The binder covers a patch of mixed character, where a helix bearing hydrophobic side chains meets loops with aromatic and charged ones. The patch belongs to a gamma-glutamylcyclotransferase AIG2-like domain-containing protein from a candidate division KSB1 bacterium.

Target sequence: MLFTGDTKRNGILRPRQKNASPIETNFLFVYGLLMRGLERADFLNNPDKASFIGKAEAAGVLYDVGSFPGMIASQNGGVVYGELYELHDPEIFFETLDLIEGYWPDQPERSLSIRKIISVATASGPINAWAYLLNLPSEGLPQIPSGNFRAYQPVTGWLDE

The starting design, a three-helix minibinder of 63 residues: MSEIEEAIANNIANYLAPEYPDVDVDEIREAIEKILDKFEMDADDMVENKEEIREEVKKILSQ

Predicted complex (target, then binder):
Amino acid sequence: MLFTGDTKRNGILRPRQKNASPIETNFLFVYGLLMRGLERADFLNNPDKASFIGKAEAAGVLYDVGSFPGMIASQNGGVVYGELYELHDPEIFFETLDLIEGYWPDQPERSLSIRKIISVATASGPINAWAYLLNLPSEGLPQIPSGNFRAYQPVTGWLDE
Amino acid sequence: MSEIEEAIANNIANYLAPEYPDVDVDEIREAIEKILDKFEMDADDMVENKEEIREEVKKILSQ
Repeated sequence: MLFTGDTKRNGILRPRQKNASPIETNFLFVYGLLMRGLERADFLNNPDKASFIGKAEAAGVLYDVGSFPGMIASQNGGVVYGELYELHDPEIFFETLDLIEGYWPDQPERSLSIRKIISVATASGPINAWAYLLNLPSEGLPQIPSGNFRAYQPVTGWLDE
Repeated sequence: MSEIEEAIANNIANYLAPEYPDVDVDEIREAIEKILDKFEMDADDMVENKEEIREEVKKILSQ
């Protein structure tokens, strides 16, 4: 039975006002190091806490921020290719993930990224998902033209001694 | 130090940097790394103790 904004008489004890739009979806869209097989993937590789759903796509532009990509959502950009996860307890999960992604909810203007809900395309149609979006000026950052970080060869990868 | 711990340390340092305009952000990050090493903190410890990390950095960088 779903909770509503105005309480129905269903015996729920928790105050509804506390949940005013902090968590609006259980889905997370990832497009960078959190994707399967990449450097941060182990954070999501916990079947008690997150379930891999499938590949997904979002409208936007992907930038190379140095050691990781950043996405800016845009209907006029291109396509960003990523992966969709379902989080079993998003509020607890975001306590750590916000630090990993550099999002400070009480000071968003100081954050590396902003966590927002965006629409993503899946094999089953569009779905709303959380995503971390770049909050740095994008001028001068290289674009990742394919929108596909998994296939991207970073410029700095050639400078090993 | 794990990739996750590195990411968190970098993000805390960048978050604190405006409070220390005369300090290189890399010096702030190094102070955080010393704290993590001294107290053998993993990522869960960093999440639970981020205010304590901030206070220890303040002690190291400010007199």

All structures and binding changes here come from computational prediction, not from observation. Each variant adds mutations to the template, the best binder so far, and is compared with it.

## Glutamines in helix 1

What do E3→Q and A7→Q do together? The variant comes out behind in the prediction. Q3 adds a hydrogen bond to target E39, and Q7 rests against target R40 and F68, which alanine's small methyl group grazed or missed. The binder also shifts, suggesting that the new contacts disturb its fit.

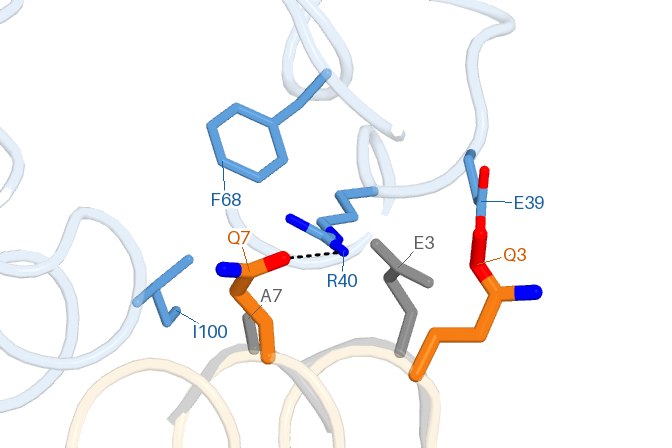
A7→Q and E3→Q near target E39, R40, F68 and I100, with old side chains gray, new ones orange and target residues blue. Only one of the repeated predictions is pictured each time, with dashes for its possible hydrogen bonds; some don't hold up in repeat predictions, and the text doesn't count them.

## An aromatic pair

How do A7→Y and I12→F fare? Predicted affinity is much lower. Y7 hydrogen-bonds to target E39 and leans on R40, while F12 keeps isoleucine's contact with target W104. But binder I4 loses target R40, and binder R54 nears the like-charged target R110. The added bulk may displace neighboring contacts.

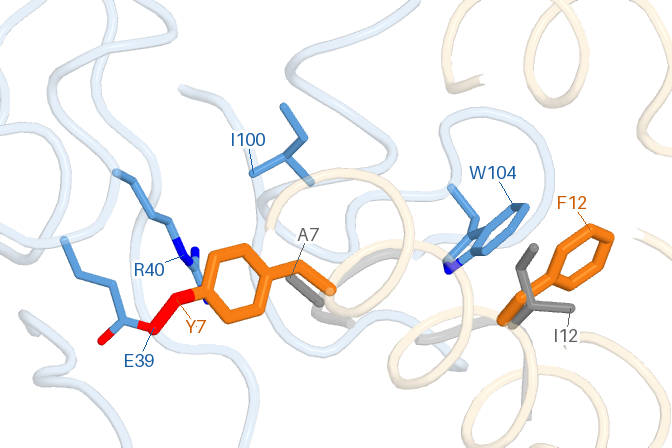
A7→Y and I12→F with target E39, R40, I100 and W104.

## Threonine and isoleucine

What about Y15→T with V47→I? The pair is predicted to be strongly deleterious, with no reliable binding arrangement. In the template, Y15 lies against target W104, Q107 and R110, and V47 against target T96 and L99. Losing the broad ring is a plausible cause, though either mutation could contribute.

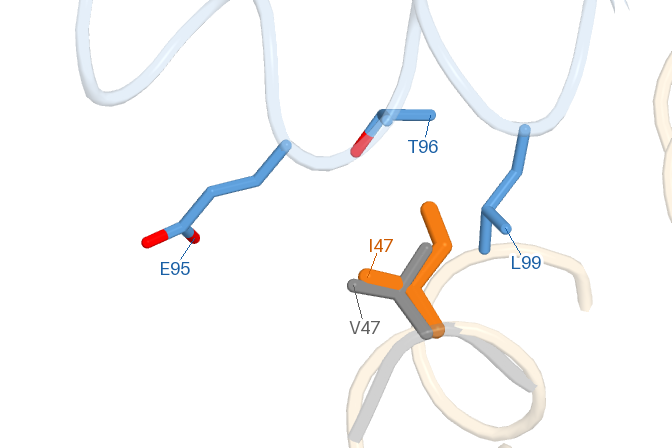
V47→I, overlaid on the earlier pose, with target E95, T96 and L99.

## Larger relatives

Does the binder accept N11→Q and Y15→W? It falls far behind in the prediction and cannot be placed confidently. N11 hydrogen-bonds to the backbone of target L99 and I100. Such bonds need precise geometry, so glutamine may overreach, or tryptophan may fit poorly beside target W104.

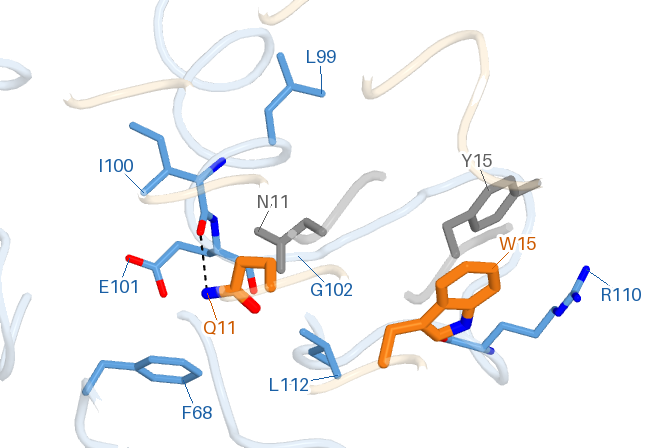
N11→Q and Y15→W with target residues including L99, I100, G102 and R110.

## A ring at position 3

What does E3→F do alone? It is predicted to be neutral, and the template stays. Phenylalanine touches target E39 just as glutamate did, so this contact seems indifferent to charge.

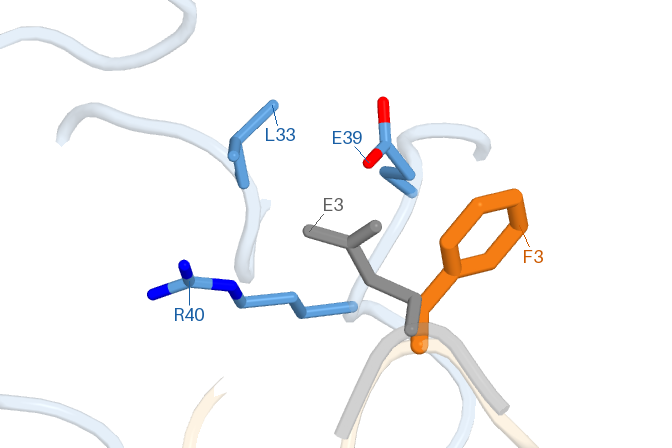
E3→F with target L33, E39 and R40.

## Smaller side chains

What follows from A7→G and N11→S? Predicted affinity drops steeply. S11 still bonds to the backbone of target L99, but loses asparagine's bond to I100 and its contact with G102. G7 makes only glancing contact, and glycine may also loosen the helix.

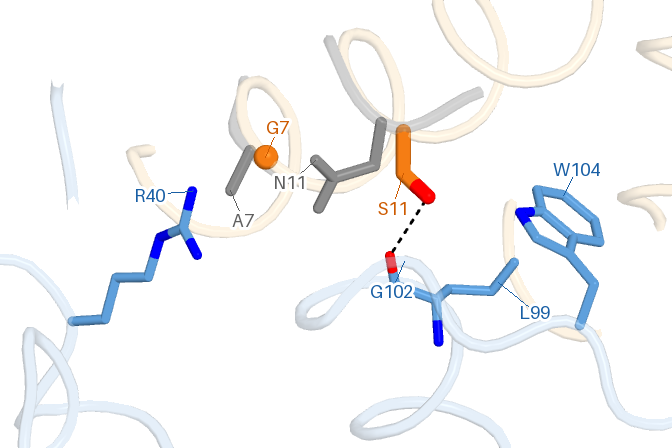
N11→S and A7→G with target R40, L99, G102 and W104.

## Positions 19 and 50

Where do E19→I and K50→R leave the design? It comes out behind in the prediction. I19 gives up glutamate's faint contact with target R110, while R50 lies along target L99 as lysine did. A lost charge attraction might matter, but the contacts explain little.

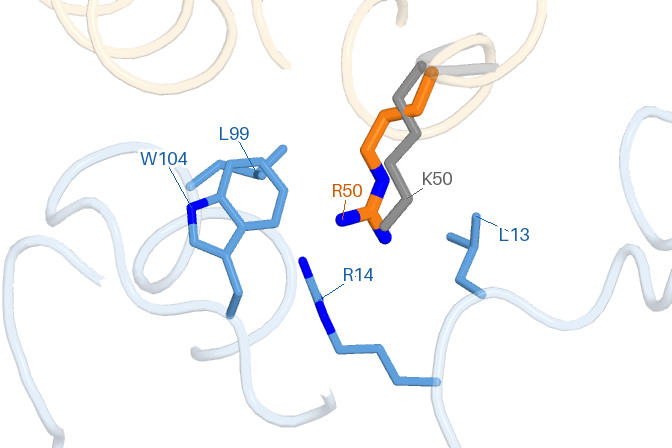
K50→R with target L13, R14, L99 and W104.

## Conservative swaps

Do I12→L and E48→D make a difference? Predicted affinity is higher, and both enter the template. L12 only brushes target W104, and position 48 has no lasting target contact either way. Elsewhere, binder E3 trades target E39 for R40, a natural partner for an acid, and binder P18 meets target R110. The benefit may therefore be indirect.

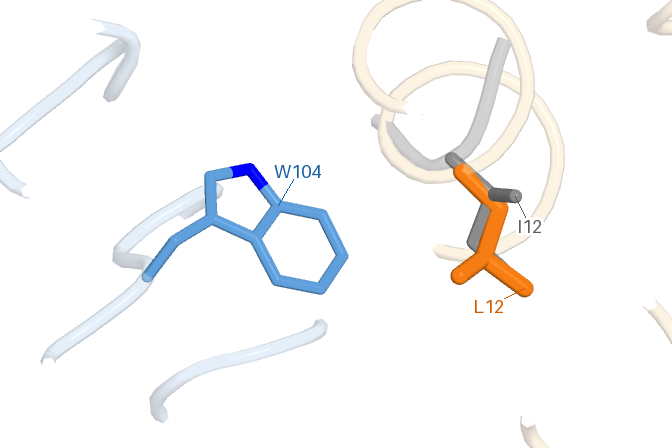
I12→L beside target W104.

## Helices 2 and 3

How does F39→Y combine with V47→E? The variant comes out ahead in the prediction and becomes the template. Y39 stays clear of the target. E47 keeps valine's contacts with target E95, T96 and L99, but puts a negative charge beside E95. Binder E3 regains target E39, yet the contacts give no clear reason for the gain.

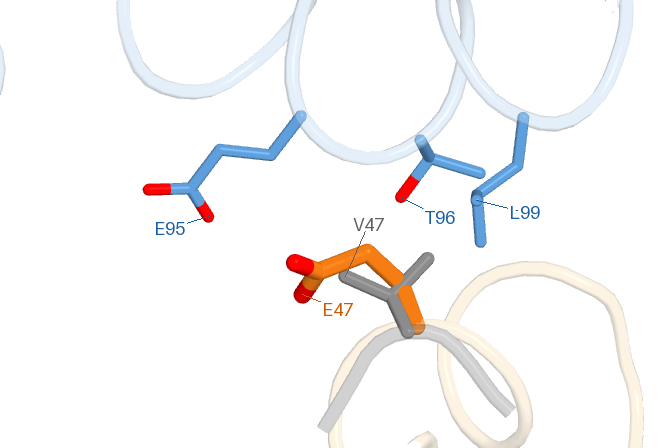
V47→E with target E95, T96 and L99.

## An amide at position 52

What changes with E52→N? Predicted affinity is about the same, so the mutation is not kept. Neither side chain steadily touches the target. Binder Y15 gains a hydrogen bond to target D106, with no evident net benefit.

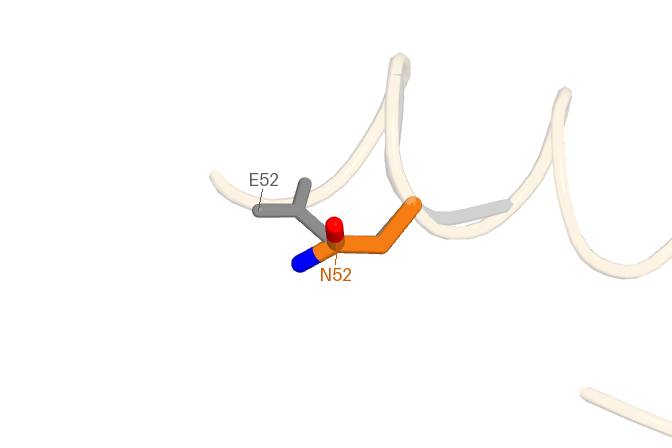
E52→N, with no target residue close enough to draw.

## Shorter acids

What is the effect of E3→D and E47→D? Together they are predicted to be deleterious. D3 keeps the salt bridge to target R40 but now sits near the acidic target E39, and D47 remains beside target E95. Shorter side chains may have less freedom to avoid like charges.

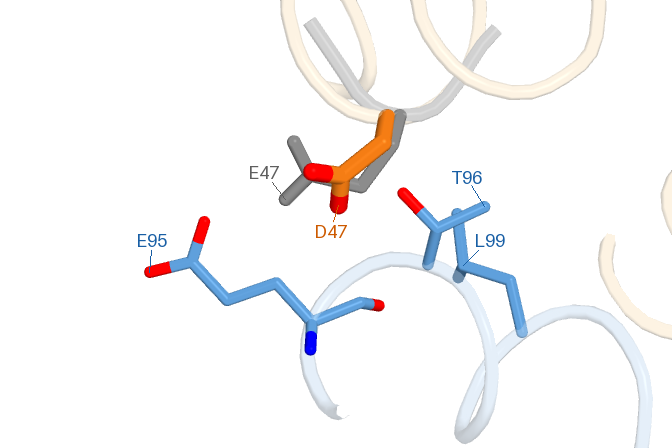
E47→D with target E95, T96 and L99.

## Glutamate and leucine

How are Y15→E and A43→L received? Predicted affinity is far lower, and no dependable pose emerges. Y15 had rested on target W104 and hydrogen-bonded to Q107, while A43 only skimmed target T96. Glutamate lacks the aromatic face and leucine may crowd the interface; their effects cannot be separated.

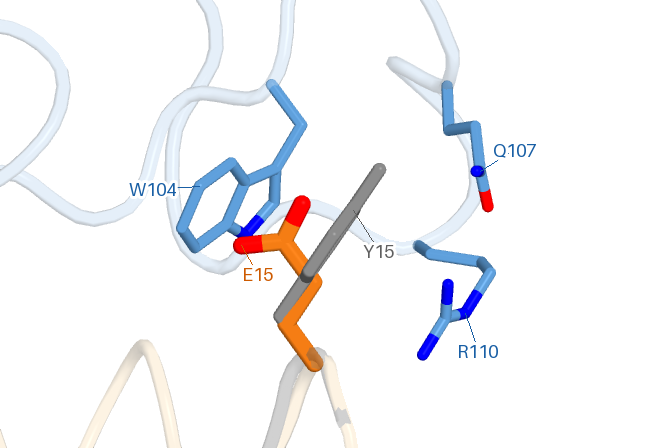
Y15→E, overlaid on the earlier pose, with target W104, Q107 and R110.

## A ring at position 8

What happens with I8→F? It is predicted to be strongly deleterious, leaving the binder's position uncertain. I8 nestles against target L99 and I100. Phenylalanine is also hydrophobic, so the likely problem is its larger, flat shape.

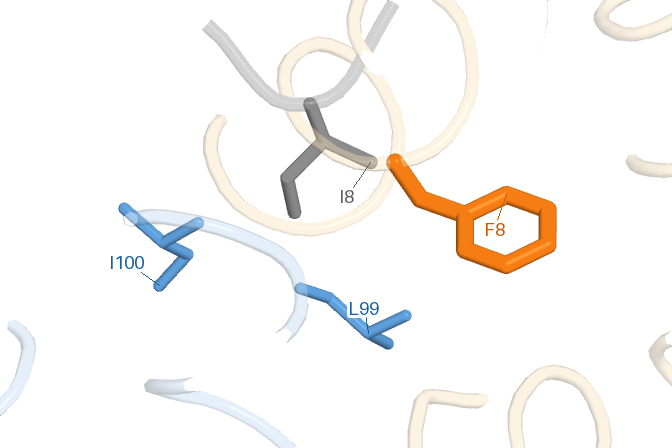
I8→F with target L99 and I100.

## A hydroxyl at position 7

How much does A7→S matter? The variant comes out far behind in the prediction. Where alanine lightly touched target R40 and I100, serine hydrogen-bonds to R40 and the I100 backbone. However, the binder shifts and its E3 approaches the like-charged target E39. New hydrogen bonds apparently need not repay a changed fit.

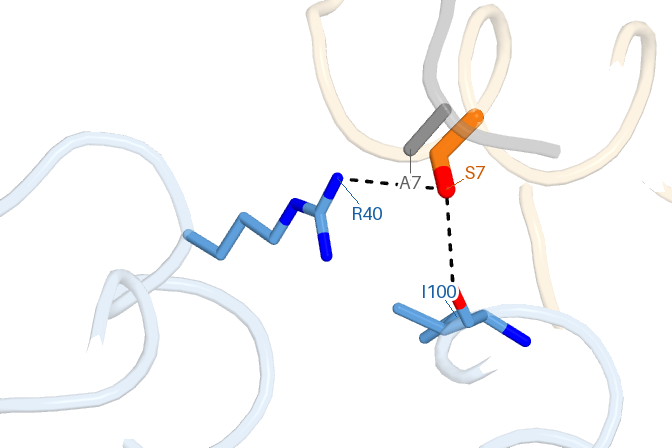
A7→S with target R40 and I100.

## Alanine in helix 3

What does E47→A bring? It is predicted to be beneficial and joins the template. Alanine keeps contact with target T96 but lets go of E95 and L99. Removing the acid beside E95 plausibly eases repulsion, although binder D48 now lies near that residue. Binder Y15 also gains a hydrogen bond to target D106, while binder E3 leaves target E39.

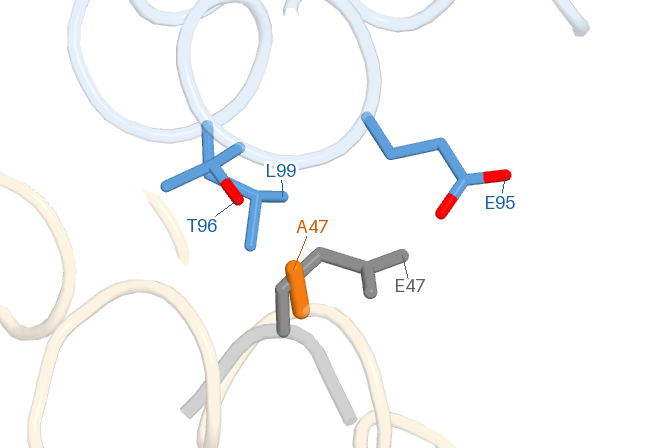
E47→A with target E95, T96 and L99.

## An acid at position 11

Can N11→D stand in for the amide? Predicted affinity is much lower, with no convincing placement. Aspartate matches asparagine's size but lacks its hydrogen-donating NH2 group, which probably supplies the bonds to the backbone of target L99 and I100.

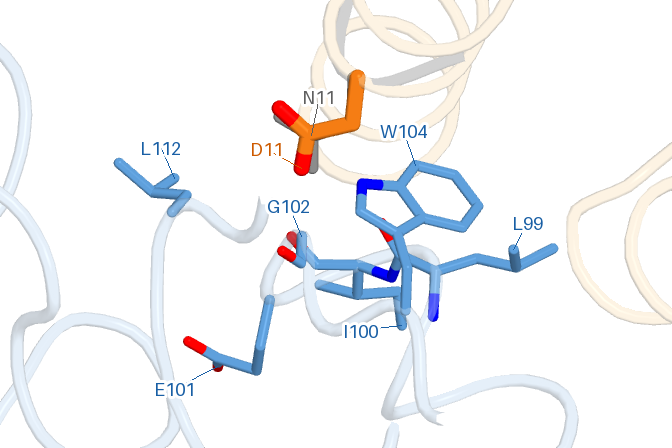
N11→D, overlaid on the earlier pose, with target residues including L99, I100 and G102.

## Histidine and valine

What comes of I8→H with A43→V? The pair lands far behind in the prediction, without a trustworthy pose. Histidine brings a polar ring to the spot where isoleucine met target L99 and I100. This echoes the phenylalanine result, though valine might also crowd target T96.

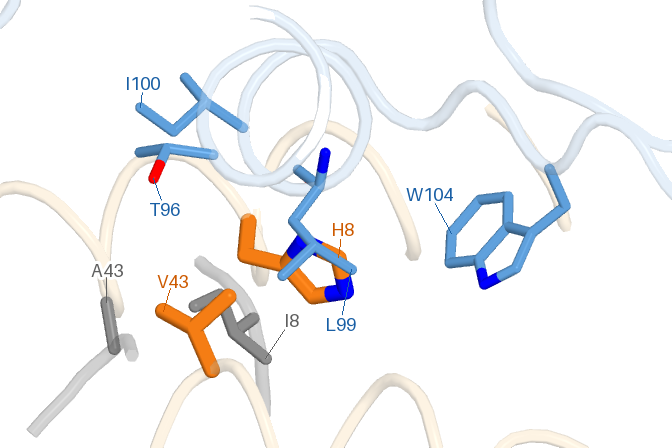
I8→H and A43→V with target T96, L99, I100 and W104.

## Proline and leucine

How do N11→P and V25→L perform? They are predicted to be strongly deleterious, and the binding arrangement is unresolved. V25 had no regular target contact. Proline is the likelier cause, since it cannot donate hydrogen bonds to target L99 and I100 and tends to kink helices.

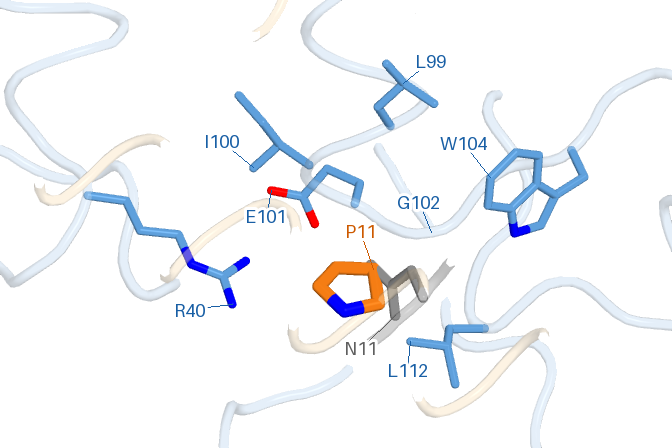
N11→P with target residues including L99, I100, G102 and W104.

## What the target wants

The best design carries I12→L, F39→Y, V47→A (by way of glutamate) and E48→D. It comes out far ahead of the start in the prediction, with a confidently modelled interface.

Its sequence: MSEIEEAIANNLANYLAPEYPDVDVDEIREAIEKILDKYEMDADDMADNKEEIREEVKKILSQ

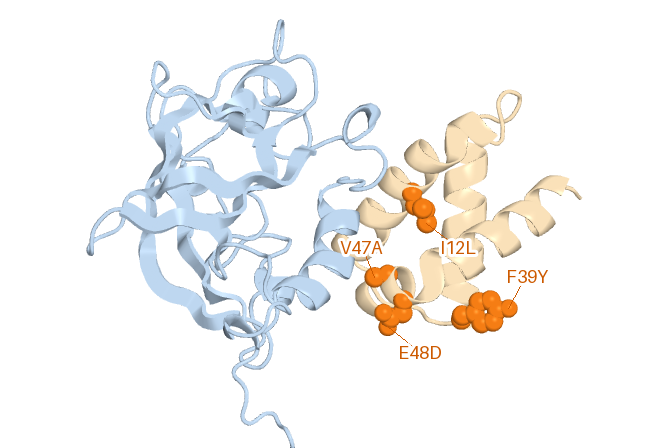
The final complex, with the target pale blue, the binder pale orange and side chains that differ from the start as orange spheres.

Binder helix 1 carries most of the interface. The predictions favor branched hydrophobic side chains at I4, against target R40, F43 and I100, and at I8, against target L99 and I100, although I4 was never varied. They favor asparagine at 11 to bond with the target backbone, and alanine at 7. Tyrosine at 15 suits target W104 and D106, though its replacements were tested only in pairs. Binder E3 and P18 meet target R40 and R110, respectively.

In helix 3, the predictions prefer alanine to glutamate at 47, against target T96. Binder D44 forms a salt bridge with target K49, and binder K50 covers target L99. The changes to avoid are rings at 8, loss of the asparagine at 11 or the tyrosine at 15, and substitutions at 7, even those that add hydrogen bonds.